User: How does a small binder grip a helical surface where greasy side chains lie among charged and polar ones? The target is a helix-turn-helix domain-containing protein from Gemmiger formicilis, and the binder is two helices joined by a loop.

Target: MNFGEKLKDLRTQKGWSQEELAKQMGVTRRTIGGYEAGTTYPRTRDMYAKLAELLETDVNYLMTENEEFMTEVGSFYGRRGQVQASEILSQTRELFAGGSLSEEDQKAFAIEMQRIFMDSKKVAREKFTPKKYRKNAEDNGT

Starting binder: MIIVIFLARLAKRLARFSMEDLDPNSDDSEVSAEELAEHAKRQFLRIYRAFVKIAEREEEEEE

The predicted pose of the binder on its target:
């Protein structure tokens, strides 16, 4: 089960609507709907911890490698970054629909794609940022 | 060959996403074709190397 499916399952077991969970979390119902649909992810580890507390589950049940990655992406690049990351990983999974790698190796490659995604953004900022925006980094020592 | 095409497409999209964040509000907010191609090539090599390394590891383990 992915995060959205786990969230929906736990919420419905507790007898809560999306609106009730949203109220308890301090977010909109649309935000909960996005989590359950897999289109958005919580931005912080504290949000996962609050979900786990409210739904009476272990934070590690909600938060596996994918959610840890999405949280990191959200921290550095916001919701737009999370959407980009989700699209890249989705396309990576489609690559293996023909069965070219085992499930274990598909997971290993997805993890490598996560690293490449973050490094690509870091390298782009370091190498291709207009010089007027990078001067502080050079002055602070690389 | 179909895998190489998918990896190249993936690399280009990754590069475009990465470079769109650099300066969205300036006249230079659009990435130059040369910079995008350079970054996409770099990402393709990294993606391709990762794929081959994992695929070779799987072959060795099957023996």
């Amino acid at each position: 089960m992915n995060f959205g499916e786990k969230l929906k399952d736990l919420r419905t077991q507790k007898g809560w609507s999306q609106e009730e969970l949203a109220k308890q979390m301090g977010v909109t119902r649309r935000t909960i709907g996005g989590y359950e649909a897999g289109t958005t992810y919580p931005r912080t580890r504290d949000m996962y911890a609050k979900l786990a507390e409210l739904l009476e589950t272990d934070v590690n049940y909600l938060m596996t490698e994918n959610e840890e990655f999405m949280t990191e992406v959200g921290s550095f690049y916001g919701r737009r970054g999370q959407v980009q990351a989700s699209e890249i990983l989705s396309q990576t999974r489609e690559l293996f629909a023909g069965g070219s790698l085992s499930e274990e190796d598909q997971k290993a490659f997805a993890i490598e794609m996560q690293r490449i995604f973050m490094d690509s953004k870091k390298v782009a900022r370091e190498k291709f940022t207009p010089k007027k925006y990078r001067k502080n980094a050079e002055d602070n020592g690389t | 060959m179909i895998i190489v095409i998918f990896l190249a497409r993936l690399a280009k999209r990754l590069a475009r996403f990465s470079m769109e964040d650099l300066d969205p509000n300036s006249d230079d907010s659009e990435v130059s074709a040369e910079e995008l191609a350079e970054h996409a090539k770099r990402q393709f090599l990294r993606i391709y190397r990762a794929f081959v390394k994992i695929a070779e590891r799987e072959e060795e383990e099957e023996e």

Reply: It has to cover the greasy patches while leaving polar groups either a partner or access to water. None of these binders has been made or assayed, so all structures and outcomes are predictions. Residues numbered up to 63 here are the binder's, and higher numbers are the target's. Each design is built on and compared with the baseline, the best so far.

User: What happens with L7V, Q43S and I54R?

Reply: Binder L7 grazes target L95 and F109, Q43 rests on S120, and I54 lies against L101, D105, A108 and F109. The design ranks worse. The pose shifts, V7 makes no lasting contact, S43 meets I116, and R54 only forms a salt bridge to D105. Lost nonpolar packing may contribute, though no swap is isolated.

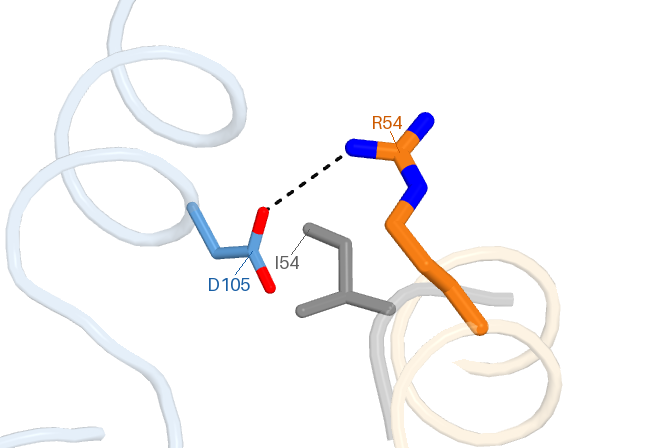
I54R near target D105, with the old binder laid onto the new pose, the old side chain gray, the new one orange and target residues blue. In every panel, a dashed line is a polar contact in that particular model; the description keeps to bonds found in a majority of the models.

User: And L10I alone?

Reply: L10 touches target I88 and M113. The swap is predicted to be neutral, so the baseline stays. I10 keeps I88 and trades M113 for Q91, suggesting that either aliphatic shape fits.

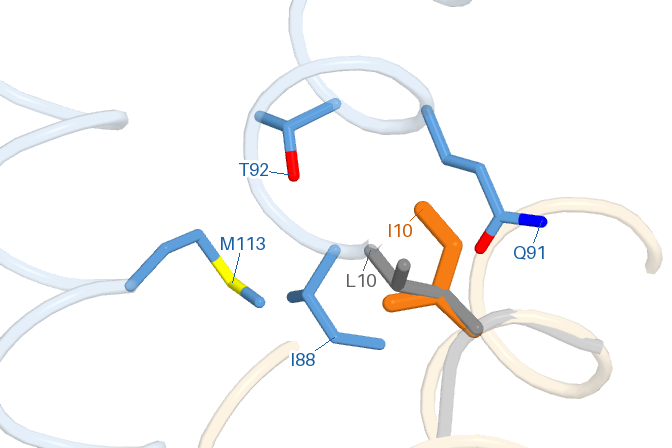
L10I with target I88, Q91, T92 and M113.

User: What about L7F, D23N and E38S?

Reply: L7 only brushes the target, D23 hydrogen-bonds to Y133, and E38 leans on F128. This design ranks about level and is not kept. F7 packs against L95 and F109, but N23 lets go of Y133 and S38 merely grazes K127. Gains and losses may cancel.

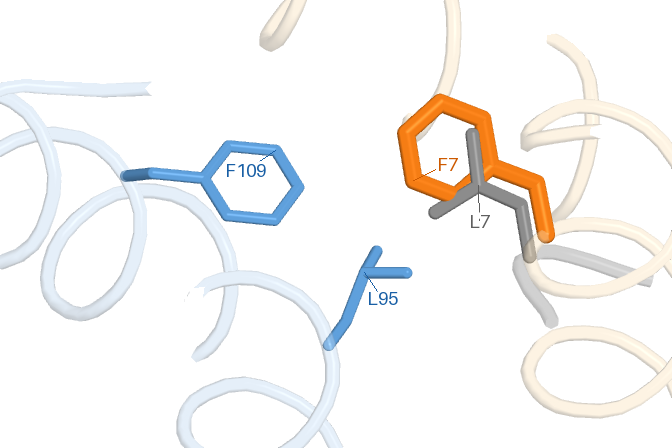
L7F with target L95 and F109.

User: How do I3F, S18T and E58M fare?

Reply: I3 touches target L95, S18 hydrogen-bonds to S120 and the K121 backbone, and E58 lies against L101 and the similarly charged D105. The design underperforms badly in silico. No reliable pose emerges, so contacts cannot show which swap is responsible.

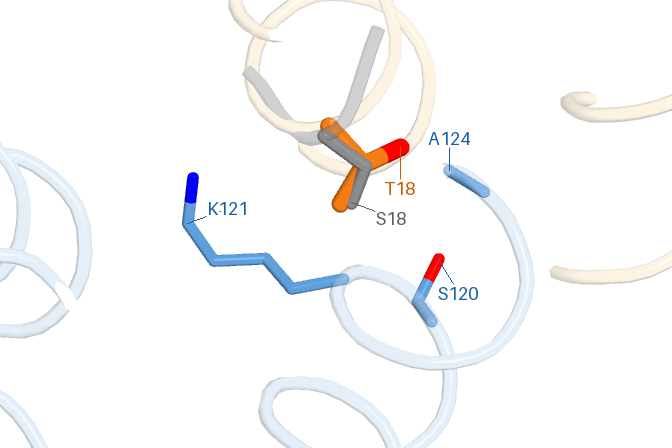
S18T with target S120, K121 and A124.

User: What does R57Y do?

Reply: R57, late in the second helix, forms a salt bridge with target D105. The modelled interaction is about unchanged, and the baseline stands. Y57 finds no steady partner, so that bridge seems dispensable.

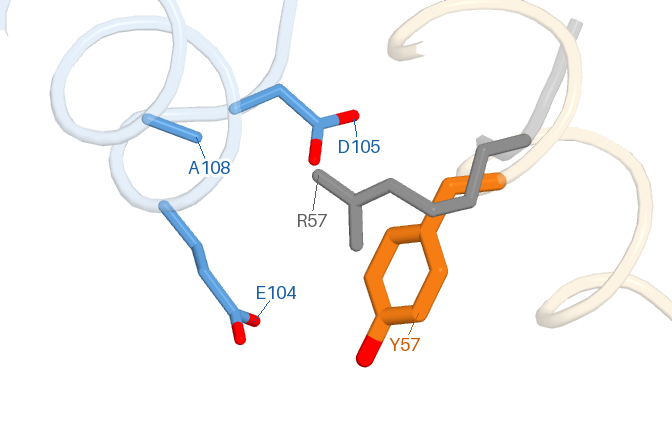
R57Y with target E104, D105 and A108.

User: And nearby A55I?

Reply: A55 has no regular contact with the target. The ranking hardly moves, and alanine stays. I55 just reaches L101, probably burying too little surface to matter.

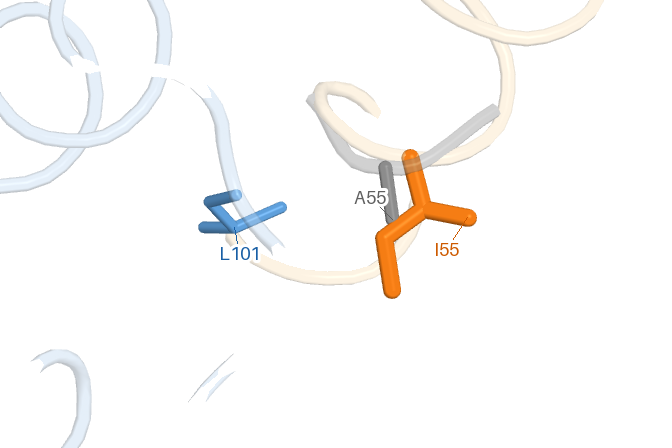
A55I with target L101.

User: What about R13L, R46K and R57I?

Reply: These arginines pair with target E87, D119 and D105, respectively. The modelled interaction gets weaker. K46 keeps its bridge, L13 touches only I88, and I57 loses contact. Since R57Y gives up the D105 bridge harmlessly, losing the E87 bridge is a likelier cause, although packing also thins along the first helix.

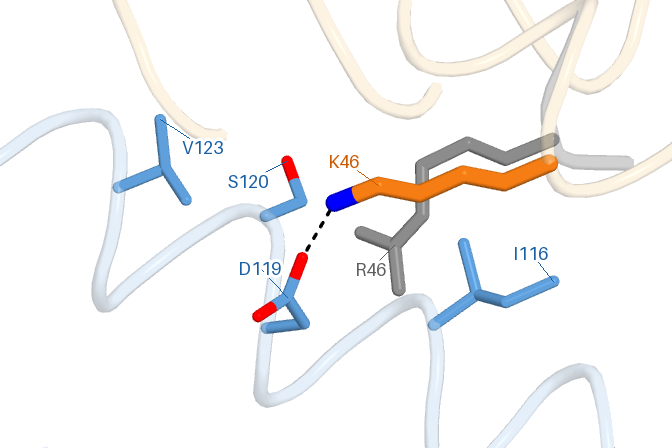
R46K with target I116, D119, S120 and V123.

User: How does F17H do?

Reply: F17, in the first helix, lies against target Q84, E87 and I88. The swap is predicted to be strongly deleterious, and the binder cannot be placed with confidence. The smaller, more polar histidine ring is probably a poor cover for I88 and the carbon portions of its neighbours.

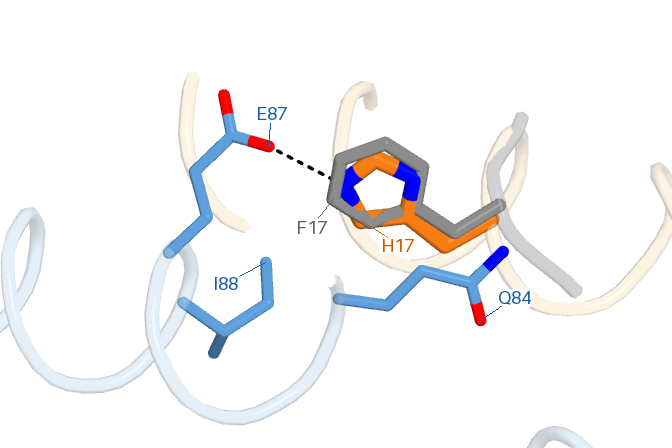
F17H with target Q84, E87 and I88.

User: And L22I, E38M and Q43F together?

Reply: Loop residue L22 nestles against target A124, R125 and F128, E38 also touches F128, and Q43 meets S120. The design ranks far worse, with no dependable pose. A bulky ring might crowd S120, but the swaps cannot be separated.

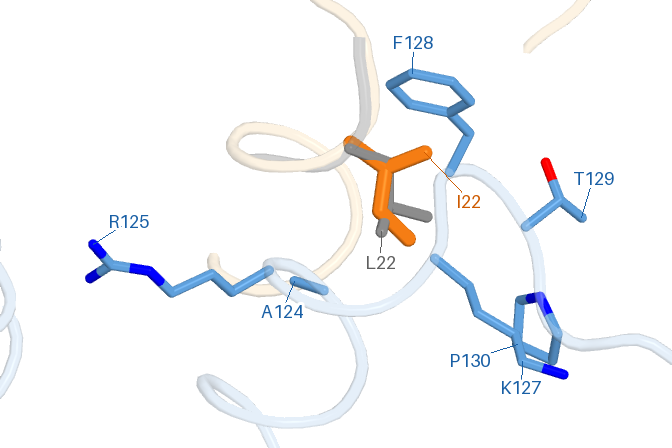
L22I with target A124, R125 and K127 through P130.

User: What about Q43N?

Reply: Q43 rests on target S120 without a hydrogen bond. This design outperforms the baseline in silico and replaces it. N43 hydrogen-bonds to S120, probably because the shorter side chain puts its amide at a suitable distance from the hydroxyl. Binder R42 also gains a bridge to D119 and contact with V123, while L14 reaches I88.

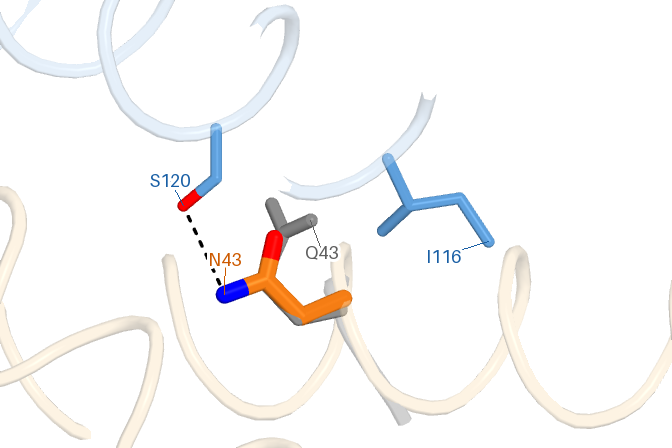
Q43N with target I116 and S120.

User: What comes of L14V, R42N and I47L?

Reply: L14 sits among target I88, I116, F117 and S120, R42 engages D119 and V123, and I47 touches F109, M113 and I116. The modelled interaction gets much weaker. L47 keeps the same partners, but V14 loses I116 and S120, and N42 disengages. The shortened side chains at 14 and 42 are the likelier culprits.

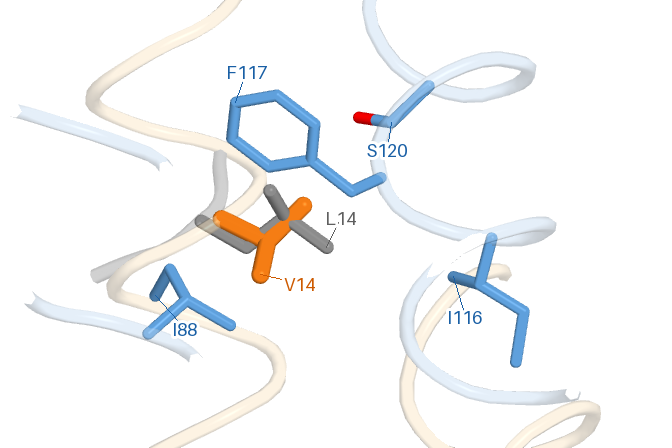
L14V with target I88, I116, F117 and S120.

User: And H39M?

Reply: H39, in the second helix, hydrogen-bonds to target S120 and packs against it, V123, A124 and F128. The predicted effect is neutral, leaving the baseline in place. M39 retains the packing without the hydrogen bonds, which suggests that filling the space is enough.

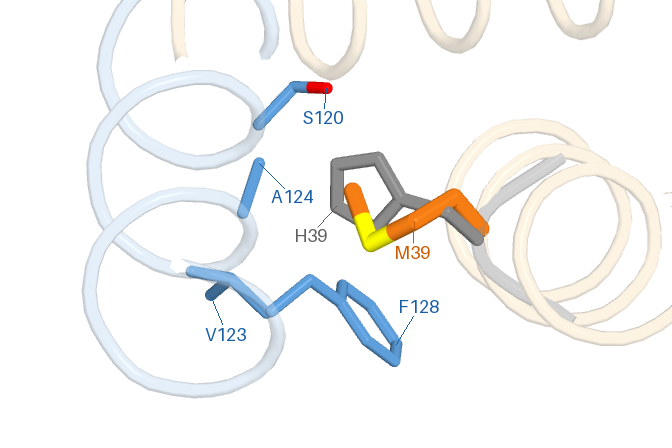
H39M with target S120, V123, A124 and F128.

User: How about F17N, R42E and E58T?

Reply: F17 covers target Q84, E87 and I88, R42 bridges to D119, and E58 sits near the acidic D105. The combination underperforms in silico. N17 retains only Q84, while E42 pairs with K127 instead and T58 hydrogen-bonds to D105. The new polar contacts apparently cannot repay the losses, and F17H also points to a need for the phenyl ring.

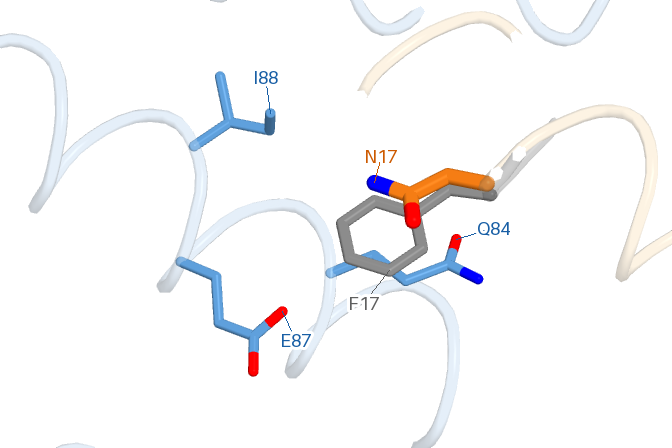
F17N with target Q84, E87 and I88.

User: What does R46K do by itself?

Reply: R46 lies along target I116 and D119, forming a salt bridge with the latter. The design ranks about the same, so arginine stays. K46 keeps the packing but here lacks the bridge, implying that this charge pair adds little.

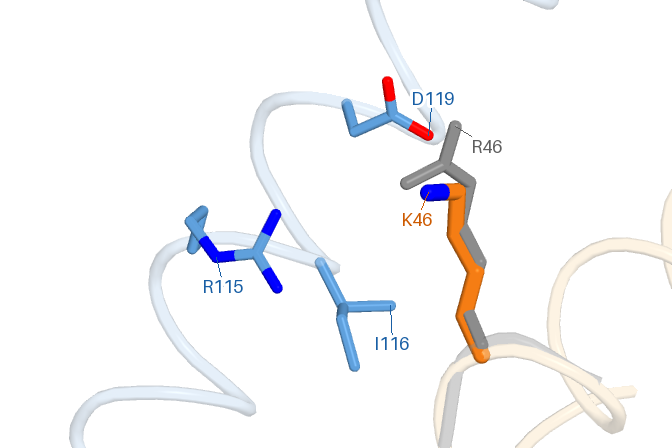
R46K with target R115, I116 and D119.

User: And D23P, H39L and F51W?

Reply: D23 hydrogen-bonds to target Y133, H39 bonds to S120 amid its packing, and F51 touches F96 and F109. The set is predicted to be beneficial and becomes the baseline. P23 rests on Y133, L39 on V123, and W51 on L95, L101 and F109. The larger ring may fill that greasy patch better, and proline may stiffen the loop, but no single swap can take the credit.

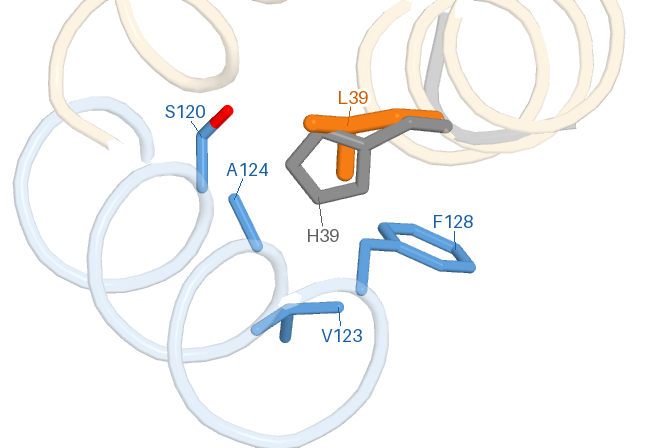
H39L with target S120, V123, A124 and F128.

User: What happens with F6Q?

Reply: F6, early in the first helix, touches target Q91 and L95. The modelled interaction holds roughly steady, and the swap is not adopted. Q6 still reaches L95, so a ring seems optional here.

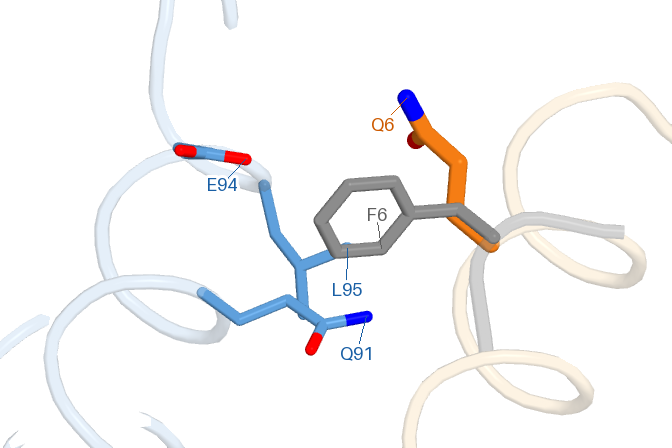
F6Q with target Q91, E94 and L95.

User: How do P24Y, V31E and E35A fare?

Reply: P24 skims target Y133, V31 has no steady partner, and E35 rests on F128. The modelled interaction gets stronger, and all three swaps join the baseline. Y24 packs against P130 and hydrogen-bonds to the F128 backbone, E31 bonds to the K131 backbone, and A35 still touches F128. Elsewhere, binder D28 pairs with K132 and E20 bonds to Q84. Together the swaps probably secure the target's loop region.

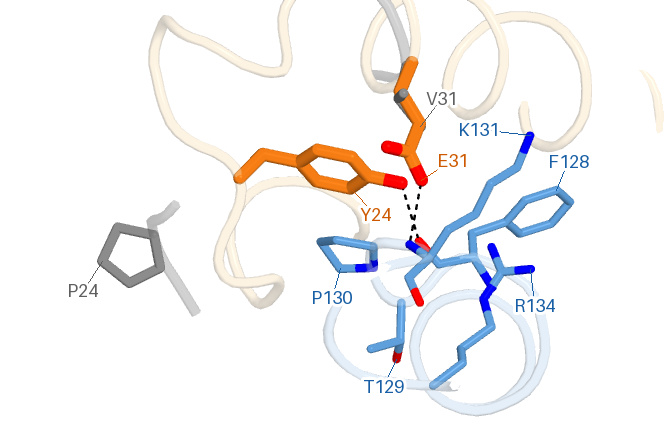
P24Y and V31E with target F128 through K131 and R134, with the old binder laid onto the new pose.

User: And A50V?

Reply: A50 faces target F109 and E112. The swap is predicted to be neutral and is not carried forward. V50 has the same partners, so there seems to be room for it. Binder E58 gains contacts, without any clear effect on the ranking.

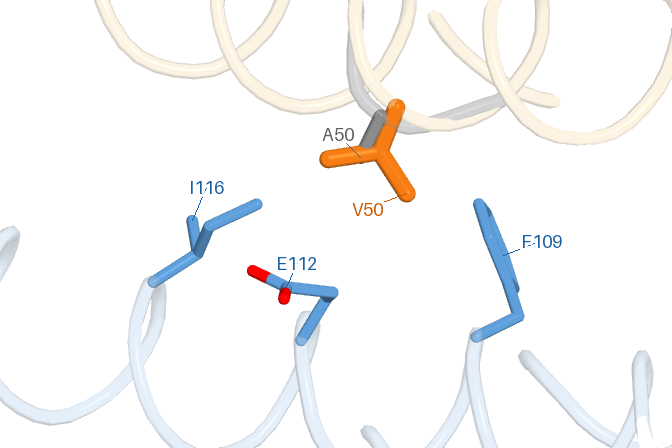
A50V with target F109, E112 and I116.

User: What about L14G, Y24W and A50G?

Reply: L14 sits among target I88, I116, F117 and S120, Y24 holds F128 and P130, and A50 meets F109 and E112. The design ranks far worse and yields no trustworthy pose. Glycines remove packing and tend to destabilize helices, a plausible cause, though the tryptophan may contribute too.

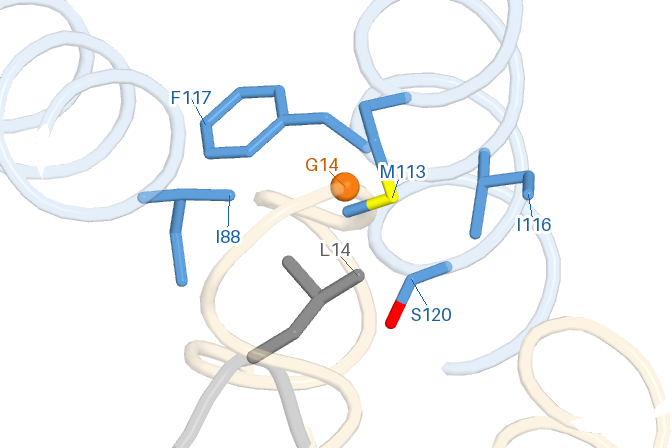
L14G with target I88, M113, I116, F117 and S120, with the variant laid onto the earlier design's pose.

User: Which design is best overall?

Reply: The one carrying D23P, P24Y, V31E, E35A, H39L, Q43N and F51W. It ranks far better than the start, and its interface is confidently predicted.

Final binder: MIIVIFLARLAKRLARFSMEDLPYNSDDSEESAEALAELAKRNFLRIYRAWVKIAEREEEEEE

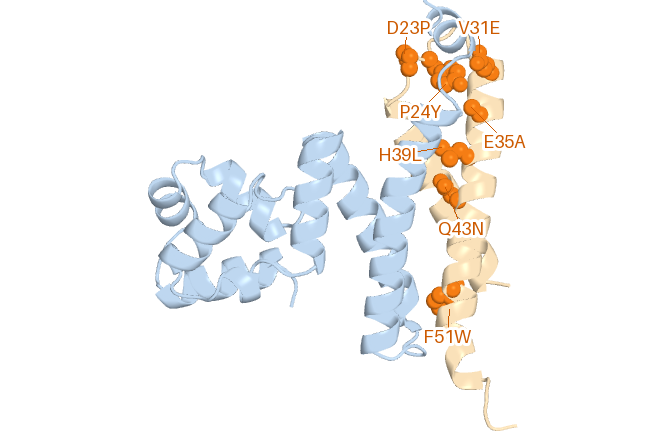
The whole final complex, with the target pale blue, the binder pale orange and side chains that differ from the start as orange spheres.

User: So what does this target want from a binder?

Reply: The predictions favor a nonpolar core, with binder L10, L14 and F17 around target I88, I47 against M113 and I116, and W51 and I54 around F109. Beside it they favor well-placed polar groups: the short amide of N43 at target S120, and R13 and R42 opposite E87 and D119. Position 39 can be nonpolar. Around the target's loop, the preferred design packs with L22 and P23 and bonds to the backbone through Y24 and E31.

Single swaps support F17 and N43 most directly, while the other preferences rest on combined swaps or modelled contacts. Positions 6, 10, 46, 50, 55 and 57 each tolerate a substitution. The predictions argue against a polar residue at 17 and, less certainly, against shrinking 14, removing the arginines at 13 and 42, adding bulk at 43, placing a charge at 54 or putting glycine in the helices.